Mutations in a minibinder against a NIPSNAP domain-containing protein

A leucine on a β-strand, just ahead of a loop, sat in the middle of the binding site on this NIPSNAP domain-containing protein from Alphaproteobacteria, where a 66-residue helical minibinder reached both its side chain and its backbone. All structures and binding outcomes here were computed, with no experiment behind them.

Target sequence: MFEFRFYSVAPGRMASELALVHDMGFAGAPEEPGGPPAHAGSLWDRYGVHRPLGSWAVLSGRQAPGFLYIIRWNSMKERDERFPRFWTDPFWRARRAELTDGQPLVDSIETWLLEPSAAWCKAGTDPVPGPVGGVHELRIENVLNGSQAEAADRLGGVDLPALRELGARLLGVFEVTIGPERPRFVTLLAWPDLDTQQRAWFAMDRHPVVRAQRERERRRHGRDLLGPADAYLLEPISWNLPHADLGVAP

Starting binder: GPIVQRLFFRAFRRFPRDPEILEQVANFQRAIYRDSGGEDTPENIAAVRRFVRRVSRAYARRQRAR

The predicted pose of the binder on its target:
């Protein structure tokens, strides 16, 4: 299972939040003598907290500014045994207190549970990344309730292949299993640059196959199969994004 | 919409180490989304472009004063 954590960062506090994230995740507390420097997130390693699949600064969108990351867990039991030990660690608490300095770093945290979507299985996994650009995109789309399978087929069989032809790399597609306003898809894309991302969505709006599919769906259902995307542009901080290891069939 | 989003994304990247400017960008972005949903109306696009020009000038003045 996957835990989606979206932090709404207090205005002006992004640099301090990212410093705390650095100390918490990949750099962590001060290293023990002889510890590996490249994975200095030793605090998470100490408590068996899995390194994120990816982590991002959320720079634009409805709930920006923000910090997003996704963690894999084998079970809720594993999460409940491991994650709280990190939160009670003295170095973590001291560093959080220092960076907070009487002014909260985040306004709120949204925590959702995700599973890989059949759309991801249908679209396939992109090969081992070449240069993944400095612009990632998060898309959250509400699904017409009861039509999740049809929506996954369209997203995986029509939309994602078209986006790939237009320069996107697929980082992942998830269905929200626990979270608000279900059913929902969560899609992560990488773009080589912002201009390519913009041209791609302009082309998608005019894509004859995509438009024809959307027209058929509106006639069939009396409304859109997928709602307007709640979309965010992301700056990747770290990415260990999955390819073969998620249990999603290639 | 995508135009409004792109403008804010570029704004956050333009001032990566100026917390006062980034606070203004954050507050303005939240206001645009709260009041209008962030849609790409001509009014929203013009307002965001004016805002970005204003903070870009303020940033340039702060850099010269430092």
């Amino acid at each position: 299972m996957f835990e989606f954590r979206f932090y709404s960062v207090a205005p002006g506090r992004m640099a301090s939040e990212l410093a705390l994230v650095h100390d918490m995740g990949f750099a962590g507390a001060p290293e023990e003598p002889g510890g590996p420097p490249a994975h200095a997130g030793s605090l998470w390693d100490r408590y068996g907290v899995h390194r994120p699949l990816g982590s991002w600064a959320v720079l634009s969108g409805r709930q920006a500014p923000g910090f997003l990351y996704i963690i894999r867990w084998n079970s809720m039991k594993e999460r409940d045994e491991r994650f709280p030990r990190f939160w009670t660690d003295p170095f973590w608490r001291a560093r959080r207190a220092e960076l907070t300095d009487g002014q909260p770093l985040v306004d709120s945290i949204e925590t959702w549970l995700l599973e890989p979507s059949a759309a991801w299985c249908k679209a396939g996994t992109d090969p081992v990344p070449g240069p993944v650009g400095g612009v990632h995109e998060l898309r959250i789309e509400n699904v017409l309730n009861g039509s999740q399978a049809e929506a996954a087929d369209r997203l995986g069989g029509v939309d994602l292949p078209a986006l790939r032809e237009l320069g996107a790399r697929l980082l992942g597609v998830f269905e929200v299993t626990i979270g608000p306003e279900r059913p929902r898809f969560v899609t992560l894309l990488a773009w080589p640059d912002l201009d390519t991302q913009q041209r791609a969505w302009f082309a998608m709006d005019r894509h004859p196959v995509v438009r024809a599919q959307r027209e058929r769906e509106r006639r069939r259902h009396g409304r859109d199969l997928l709602g307007p995307a709640d979309a965010y542009l992301l700056e990747p901080i770290s990415w260990n994004l999955p390819h073969a290891d998620l249990g999603v069939a290639p | 919409g995508p135009i409004v989003q792109r403008l804010f994304f570029r704004a956050f990247r333009r001032f990566p180490r100026d917390p006062e400017i980034l606070e203004q960008v954050a507050n303005f972005q939240r206001a645009i989304y709260r009041d209008s949903g962030g849609e790409d109306t001509p009014e929203n696009i013009a307002a965001v472009r004016r805002f970005v020009r204003r903070v870009s000038r303020a940033y340039a003045r702060r850099q010269r004063a430092r």

That leucine was target L59. The binder's first helix laid F9, F12 and R13 against it, while R6 and R10 reached target L194 and D195. The second helix covered the target's loops at P11 and from G61 to P65. Every mutation below was in the binder, and each candidate was built on the running best, initially the starting binder.

1. Following R10K/Q29T/Y33Q, the target was predicted to be bound far worse than by the running best. Binder R10 had paired with target D195, Q29 had hydrogen-bonded to the backbone of target L59 and G61, and Y33 had covered target G61 and R62. The candidate could not be placed reliably, so the loss could not be traced to any one mutation.

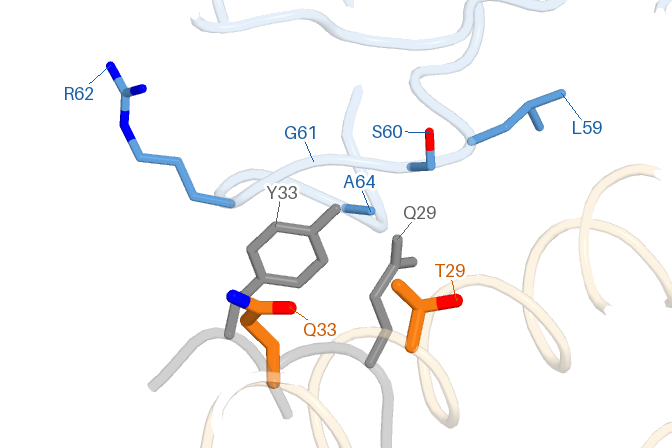
Q29T and Y33Q, with old side chains in gray, new ones in orange, and target L59, S60, G61, R62 and A64 in blue. Only one of the repeated predictions is pictured each time, with dashes for its possible hydrogen bonds; only those that persist from model to model count as bonds in the text.

2. E23A yielded a binder expected to grip the target far less firmly than the running best. The glutamate, in the second helix, had rested on target P11, and the candidate had no dependable binding geometry. That modest contact did not explain so large a drop.

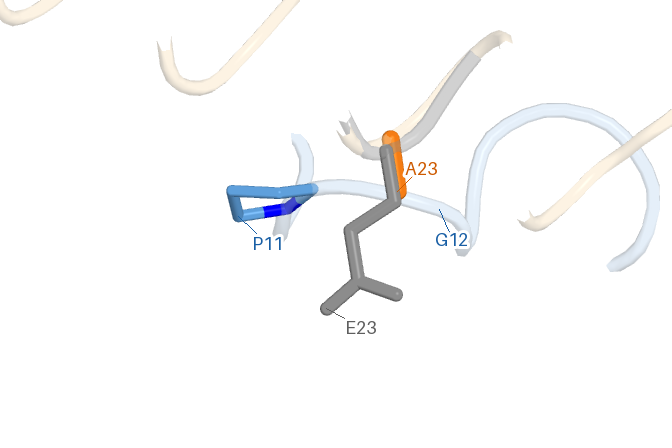
E23A near target P11 and G12, with the candidate laid onto the earlier design's pose.

3. With F12N present, the binder's modelled hold on the target tightened. The phenylalanine had lain against target L59 and P65; the asparagine still touched L59 and also hydrogen-bonded to its backbone. A small amide probably suited this accessible stretch of main chain better than a ring did. Binder Q29 lost its own bond to that backbone, and binder N27 left target P11. F12N was carried forward.

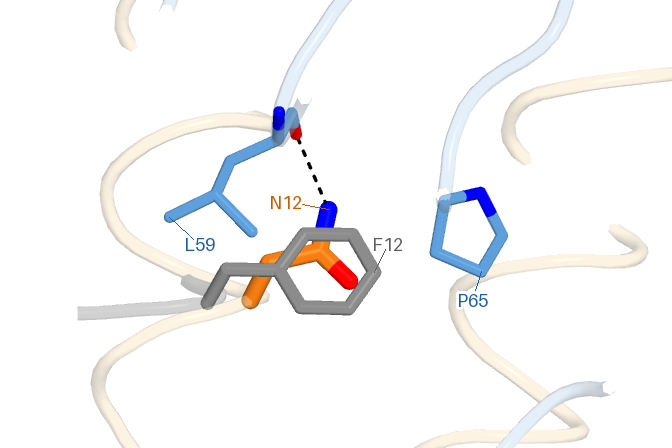
F12N beside target L59 and P65.

4. P16Y, if tested, was expected to come out about level with the running best. The proline, in the loop after the first helix, had made no lasting contact, whereas the tyrosine reached M14, A15 and L18 on a target helix. The extra packing brought no clear benefit, and the candidate was set aside.

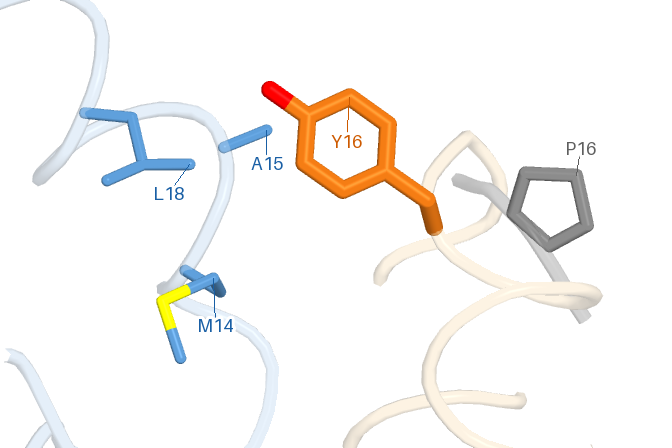
P16Y with target M14, A15 and L18.

5. Due to I3M/F9E/R13E, the predicted interaction was severely undermined, and no convincing placement remained. Binder I3 had only grazed target Q198, but F9 had sat among target L59, V135, L194 and L233 to E235, and binder R13 had paired with E235. Putting carboxylates into a largely hydrophobic patch beside an acidic residue was a plausible cause, though the mutations were not separated.

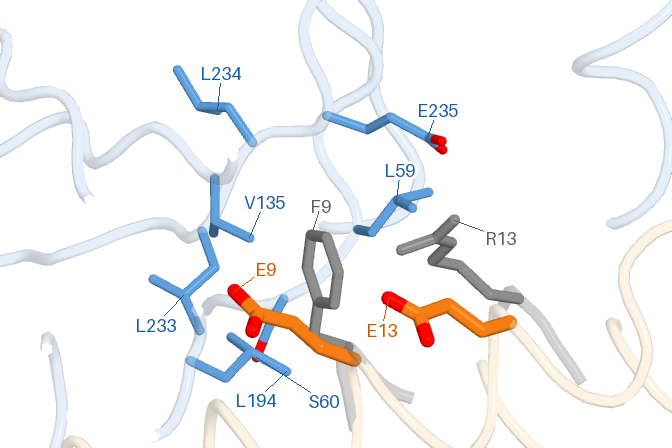
F9E and R13E laid onto the earlier design's pose, among target L59, V135, L194, L233, L234 and E235.

6. By the model's reckoning, the P16Y/L22G/E23A candidate was a stronger binder than the running best. Y16 settled against target M14, L18, A57 and L59, G22 skimmed target G12 as the leucine had, and A23 stayed on target P11. Binder N27 returned to P11, while Q29 lost its bond to target G61. P16Y alone had been neutral, and E23A very damaging before F12N, so context evidently mattered; L22G was never tried alone. All three were carried forward.

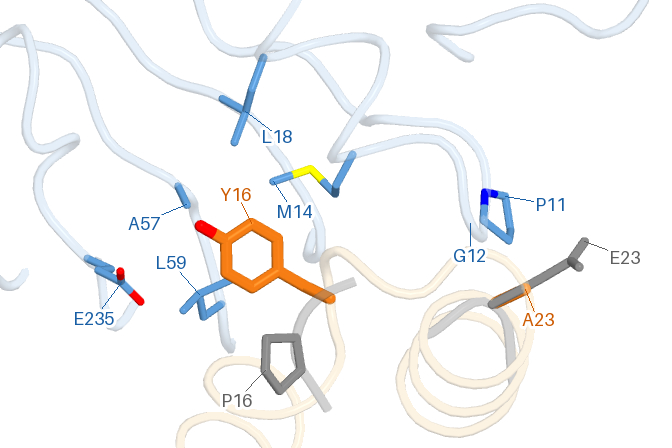
P16Y and E23A near target P11, M14, L18, A57 and L59, with the old binder laid onto the new pose.

7. Following R62K, the target was predicted to be bound about as well as by the running best. Binder position 62 lay in the third helix, where neither side chain made a persistent contact. Elsewhere, binder R13 came against target E235 and Y16 slipped off target A57. A conservative swap away from the interface apparently mattered little, and it was not kept.

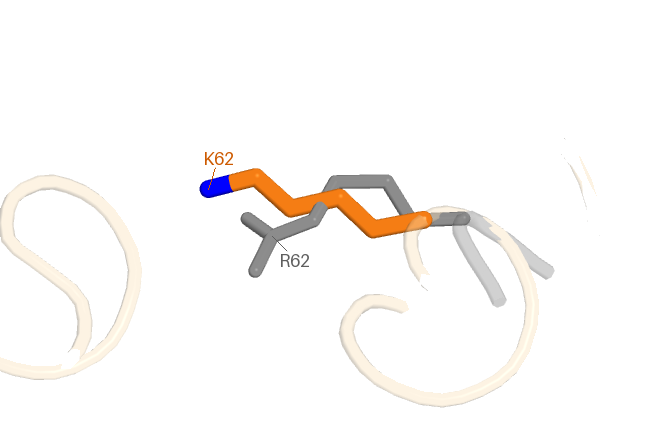
Binder R62K, with no target residue close enough to be drawn.

8. R6Y gave a binder computed to grip the target about as firmly as the running best. The tyrosine preserved the arginine's packing against target L194 and Q198 but not its hydrogen bond to Q198, which bonded to the backbone of binder P2 instead. Binder Q29 regained target G61, while Q5 left target L233 and R10 lost target D195. Gains and losses seemed to cancel, and R6 stayed.

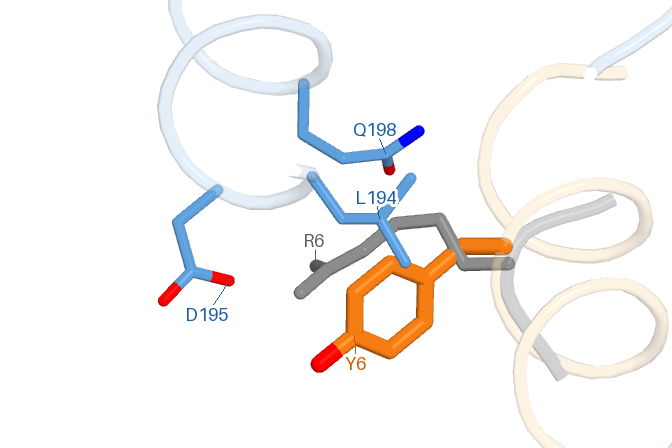
R6Y beside target L194, D195 and Q198.

9. With Y33E in place, the binder's predicted hold stayed much the same. The ring in the second helix had covered target G61 and R62; the glutamate touched only the latter, without forming a salt bridge. Binder R17 paired with target E235 and Q29 bonded to target G61, while Q5 left target L233. The ring appeared dispensable, but the running best was unchanged.

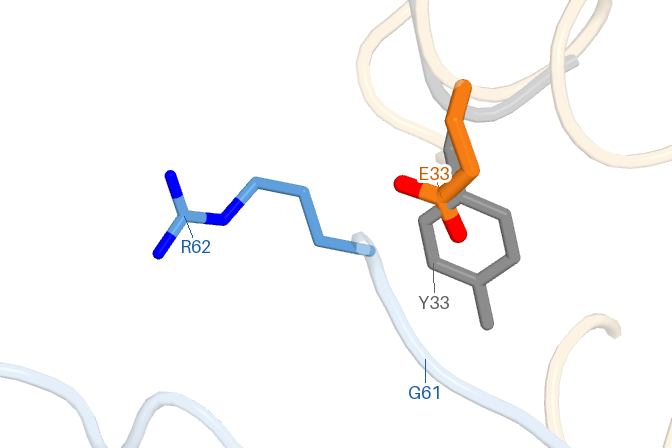
Y33E next to target G61 and R62.

10. If tested, N27R was expected to finish roughly even with the running best. The arginine leaned on target P11 as the asparagine had, and binder Q29 recovered its bond to target G61. A proline offers a positive charge nothing to pair with, which may be why the longer side chain added nothing. N27 was retained.

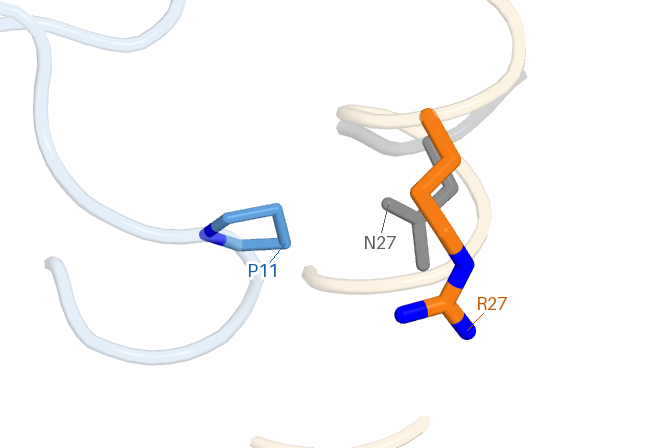
N27R beside target P11.

11. Due to F9R/R10A/R17A, the modelled interaction was greatly weakened. R9 still reached target L59, L194 and L233 but no longer V135 or L234. A10 gave up target L194 and D195, and position 17 remained marginal. Binder R6 also lost its packing against target Q198, and Y16 against target A57. A charge in the hydrophobic patch and thinner cover of L194 were both likely costs, though their shares could not be told apart.

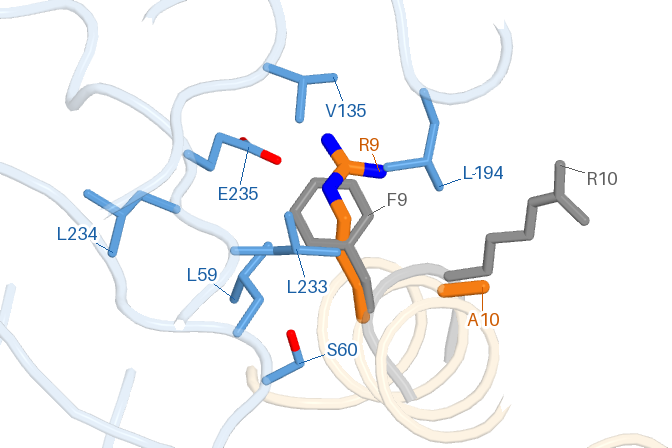
F9R and R10A with target L59, V135, L194, L233 and L234.

12. By the model's reckoning, F9I/R10Y/N12K made a far weaker binder than the running best, with no trustworthy bound arrangement. It replaced the ring in the hydrophobic patch, the arginine paired with target D195 and the amide bonded to target L59. Isoleucine may have filled the patch poorly, or lysine may have fitted badly by the strand, but neither was tried alone.

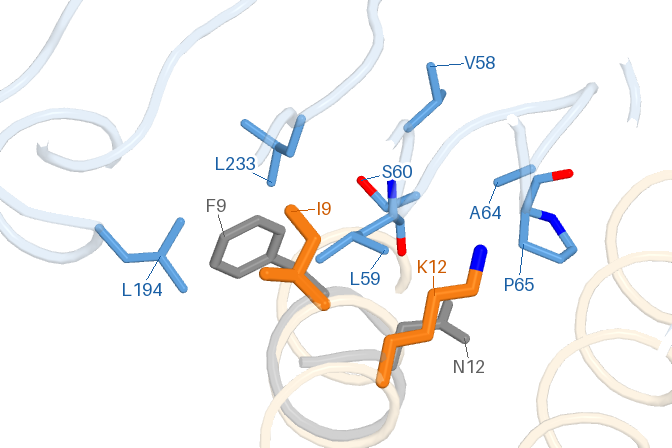
F9I and N12K laid onto the earlier design's pose, near target L59, S60, P65, L194 and L233.

13. Following F9Y/Y16R/R30Q, predicted binding was about as good as for the running best. Y9 kept the phenylalanine's contacts and added target E235, while R16 stayed on target M14 and L18 and formed a salt bridge to E235. Q30 lost the arginine's bonds to the backbone of target V9, A64 and P65 and its pairing with target D107. Binder P2 and Q29 gained contacts, and Q5 and R10 lost polar ones. An aromatic substitute at position 9 seemed tolerated, although gains may have masked losses. None of the mutations was kept.

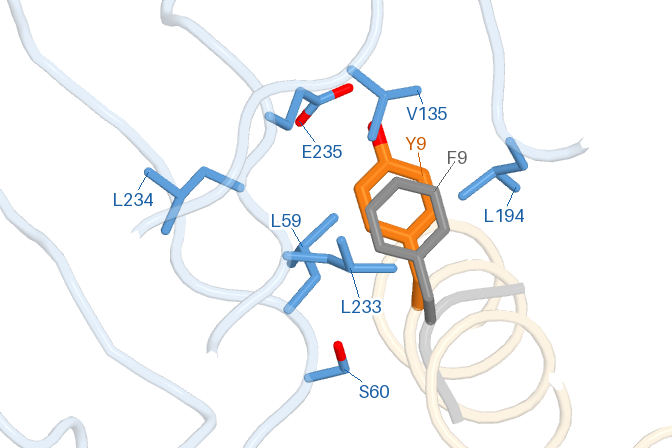
F9Y among target L59, V135, L194, L233, L234 and E235.

14. Y33I yielded a binder predicted to grip about as firmly as the running best. The isoleucine only brushed target G61 and R62, and binder R30 lost its bond to the backbone of target A64. As with Y33E, cover of this part of the loop seemed to contribute little. Y33 remained.

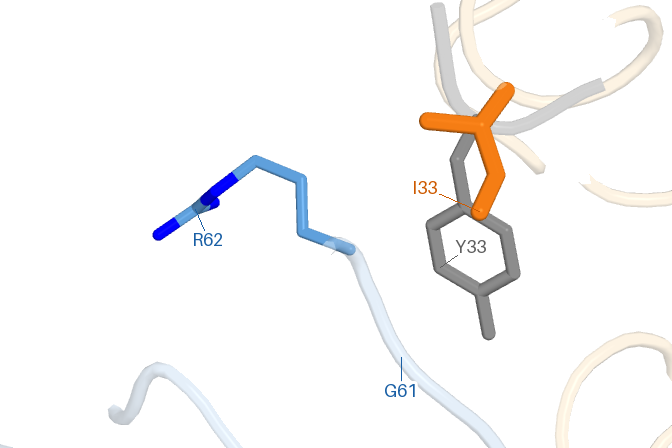
Y33I near target G61 and R62.

15. With P19L present, the computed hold on the target was essentially unchanged. At the start of the second helix, the leucine rested on target G12, which the proline had scarcely reached. Binder Q29 regained target G61 and Y16 left target A57. A glycine presumably offered too little surface to reward a larger side chain, and P19 stayed.

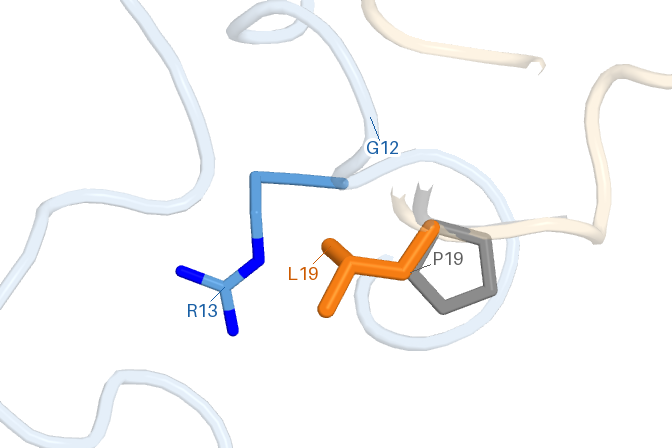
P19L beside target G12 and R13.

16. R13F, if tested, was expected to come out about level with the running best. Binder R13 had been lying against target L59, no longer in a salt bridge. The phenylalanine touched both L59 and target E235, and binder R17 paired with that glutamate. Either a ring or an arginine's aliphatic stem could apparently cover the leucine, and the mutation was not adopted.

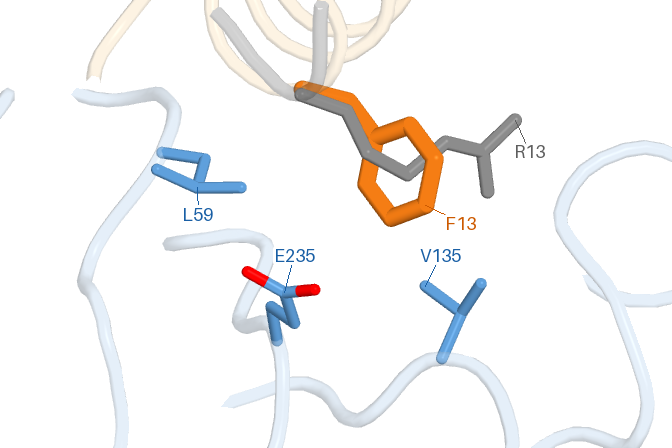
R13F with target L59, V135 and E235.

17. Due to R10L, the predicted interaction was reinforced. The leucine kept the packing against target L194 and gave up the salt bridge to target D195, which had binder R6 as a partner in this model. Binder Q29 regained target G61, while R6 came off target Q198 and Y16 off target A57. A compact hydrophobic neighbour for L194 was probably worth more than an ion pair that had to compete with water. R10L was kept.

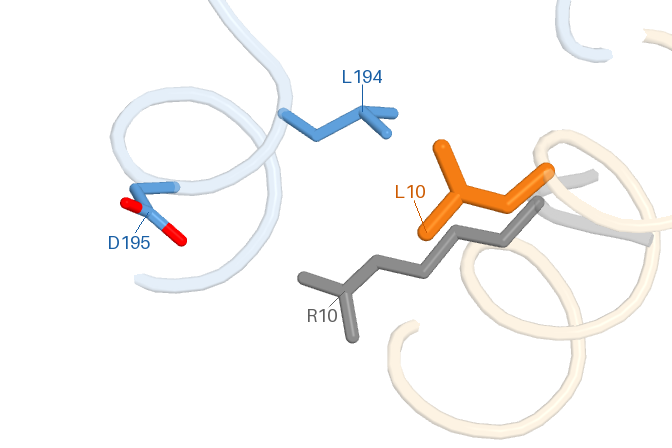
R10L beside target L194 and D195.

The best design overall was this last candidate, carrying R10L/F12N/P16Y/L22G/E23A. It was predicted to bind far better than the starting binder, and its interface was modelled with confidence.

Final binder: GPIVQRLFFLANRRFYRDPEIGAQVANFQRAIYRDSGGEDTPENIAAVRRFVRRVSRAYARRQRAR

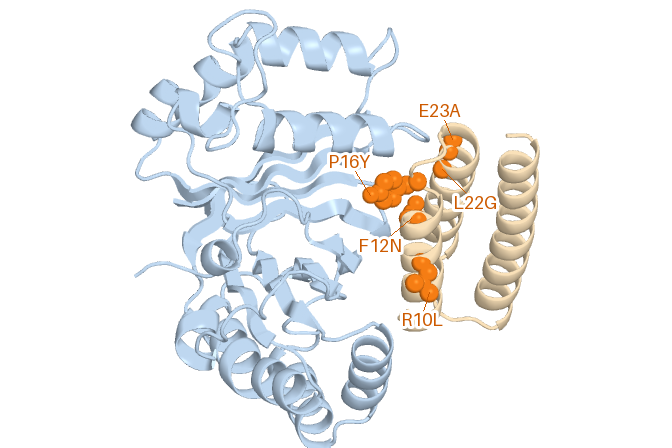
The whole final complex, with the target in pale blue, the binder in pale orange and the side chains that differ from the start as orange spheres.

The predictions favored an aromatic residue at binder position 9, phenylalanine or apparently tyrosine, set among target L59, V135, L194, L233 and L234. Beside it they favored leucine at position 10 against target L194 and asparagine at position 12 for the backbone of target L59, the only mutations that improved predicted binding on their own. Tyrosine at position 16, reaching target M14 and L18, was favored in company with G22 and A23.

Around that core, binder Q5, Q29 and R30 hydrogen-bonded to the target's backbone, and A23, A26 and N27 covered target P11, although Q5 and A26 were never varied and Q29 and R30 never alone. Binder positions 6, 13, 19, 27, 33 and 62 accepted the single substitutions tried without clear gain. The predictions argued against combinations that put glutamate, arginine or isoleucine at position 9, against R10K/Q29T/Y33Q, and against E23A by itself in the starting binder. What they favored most consistently was a first helix that covered the target's leucines with nonpolar surface and offered a small amide to the backbone of L59.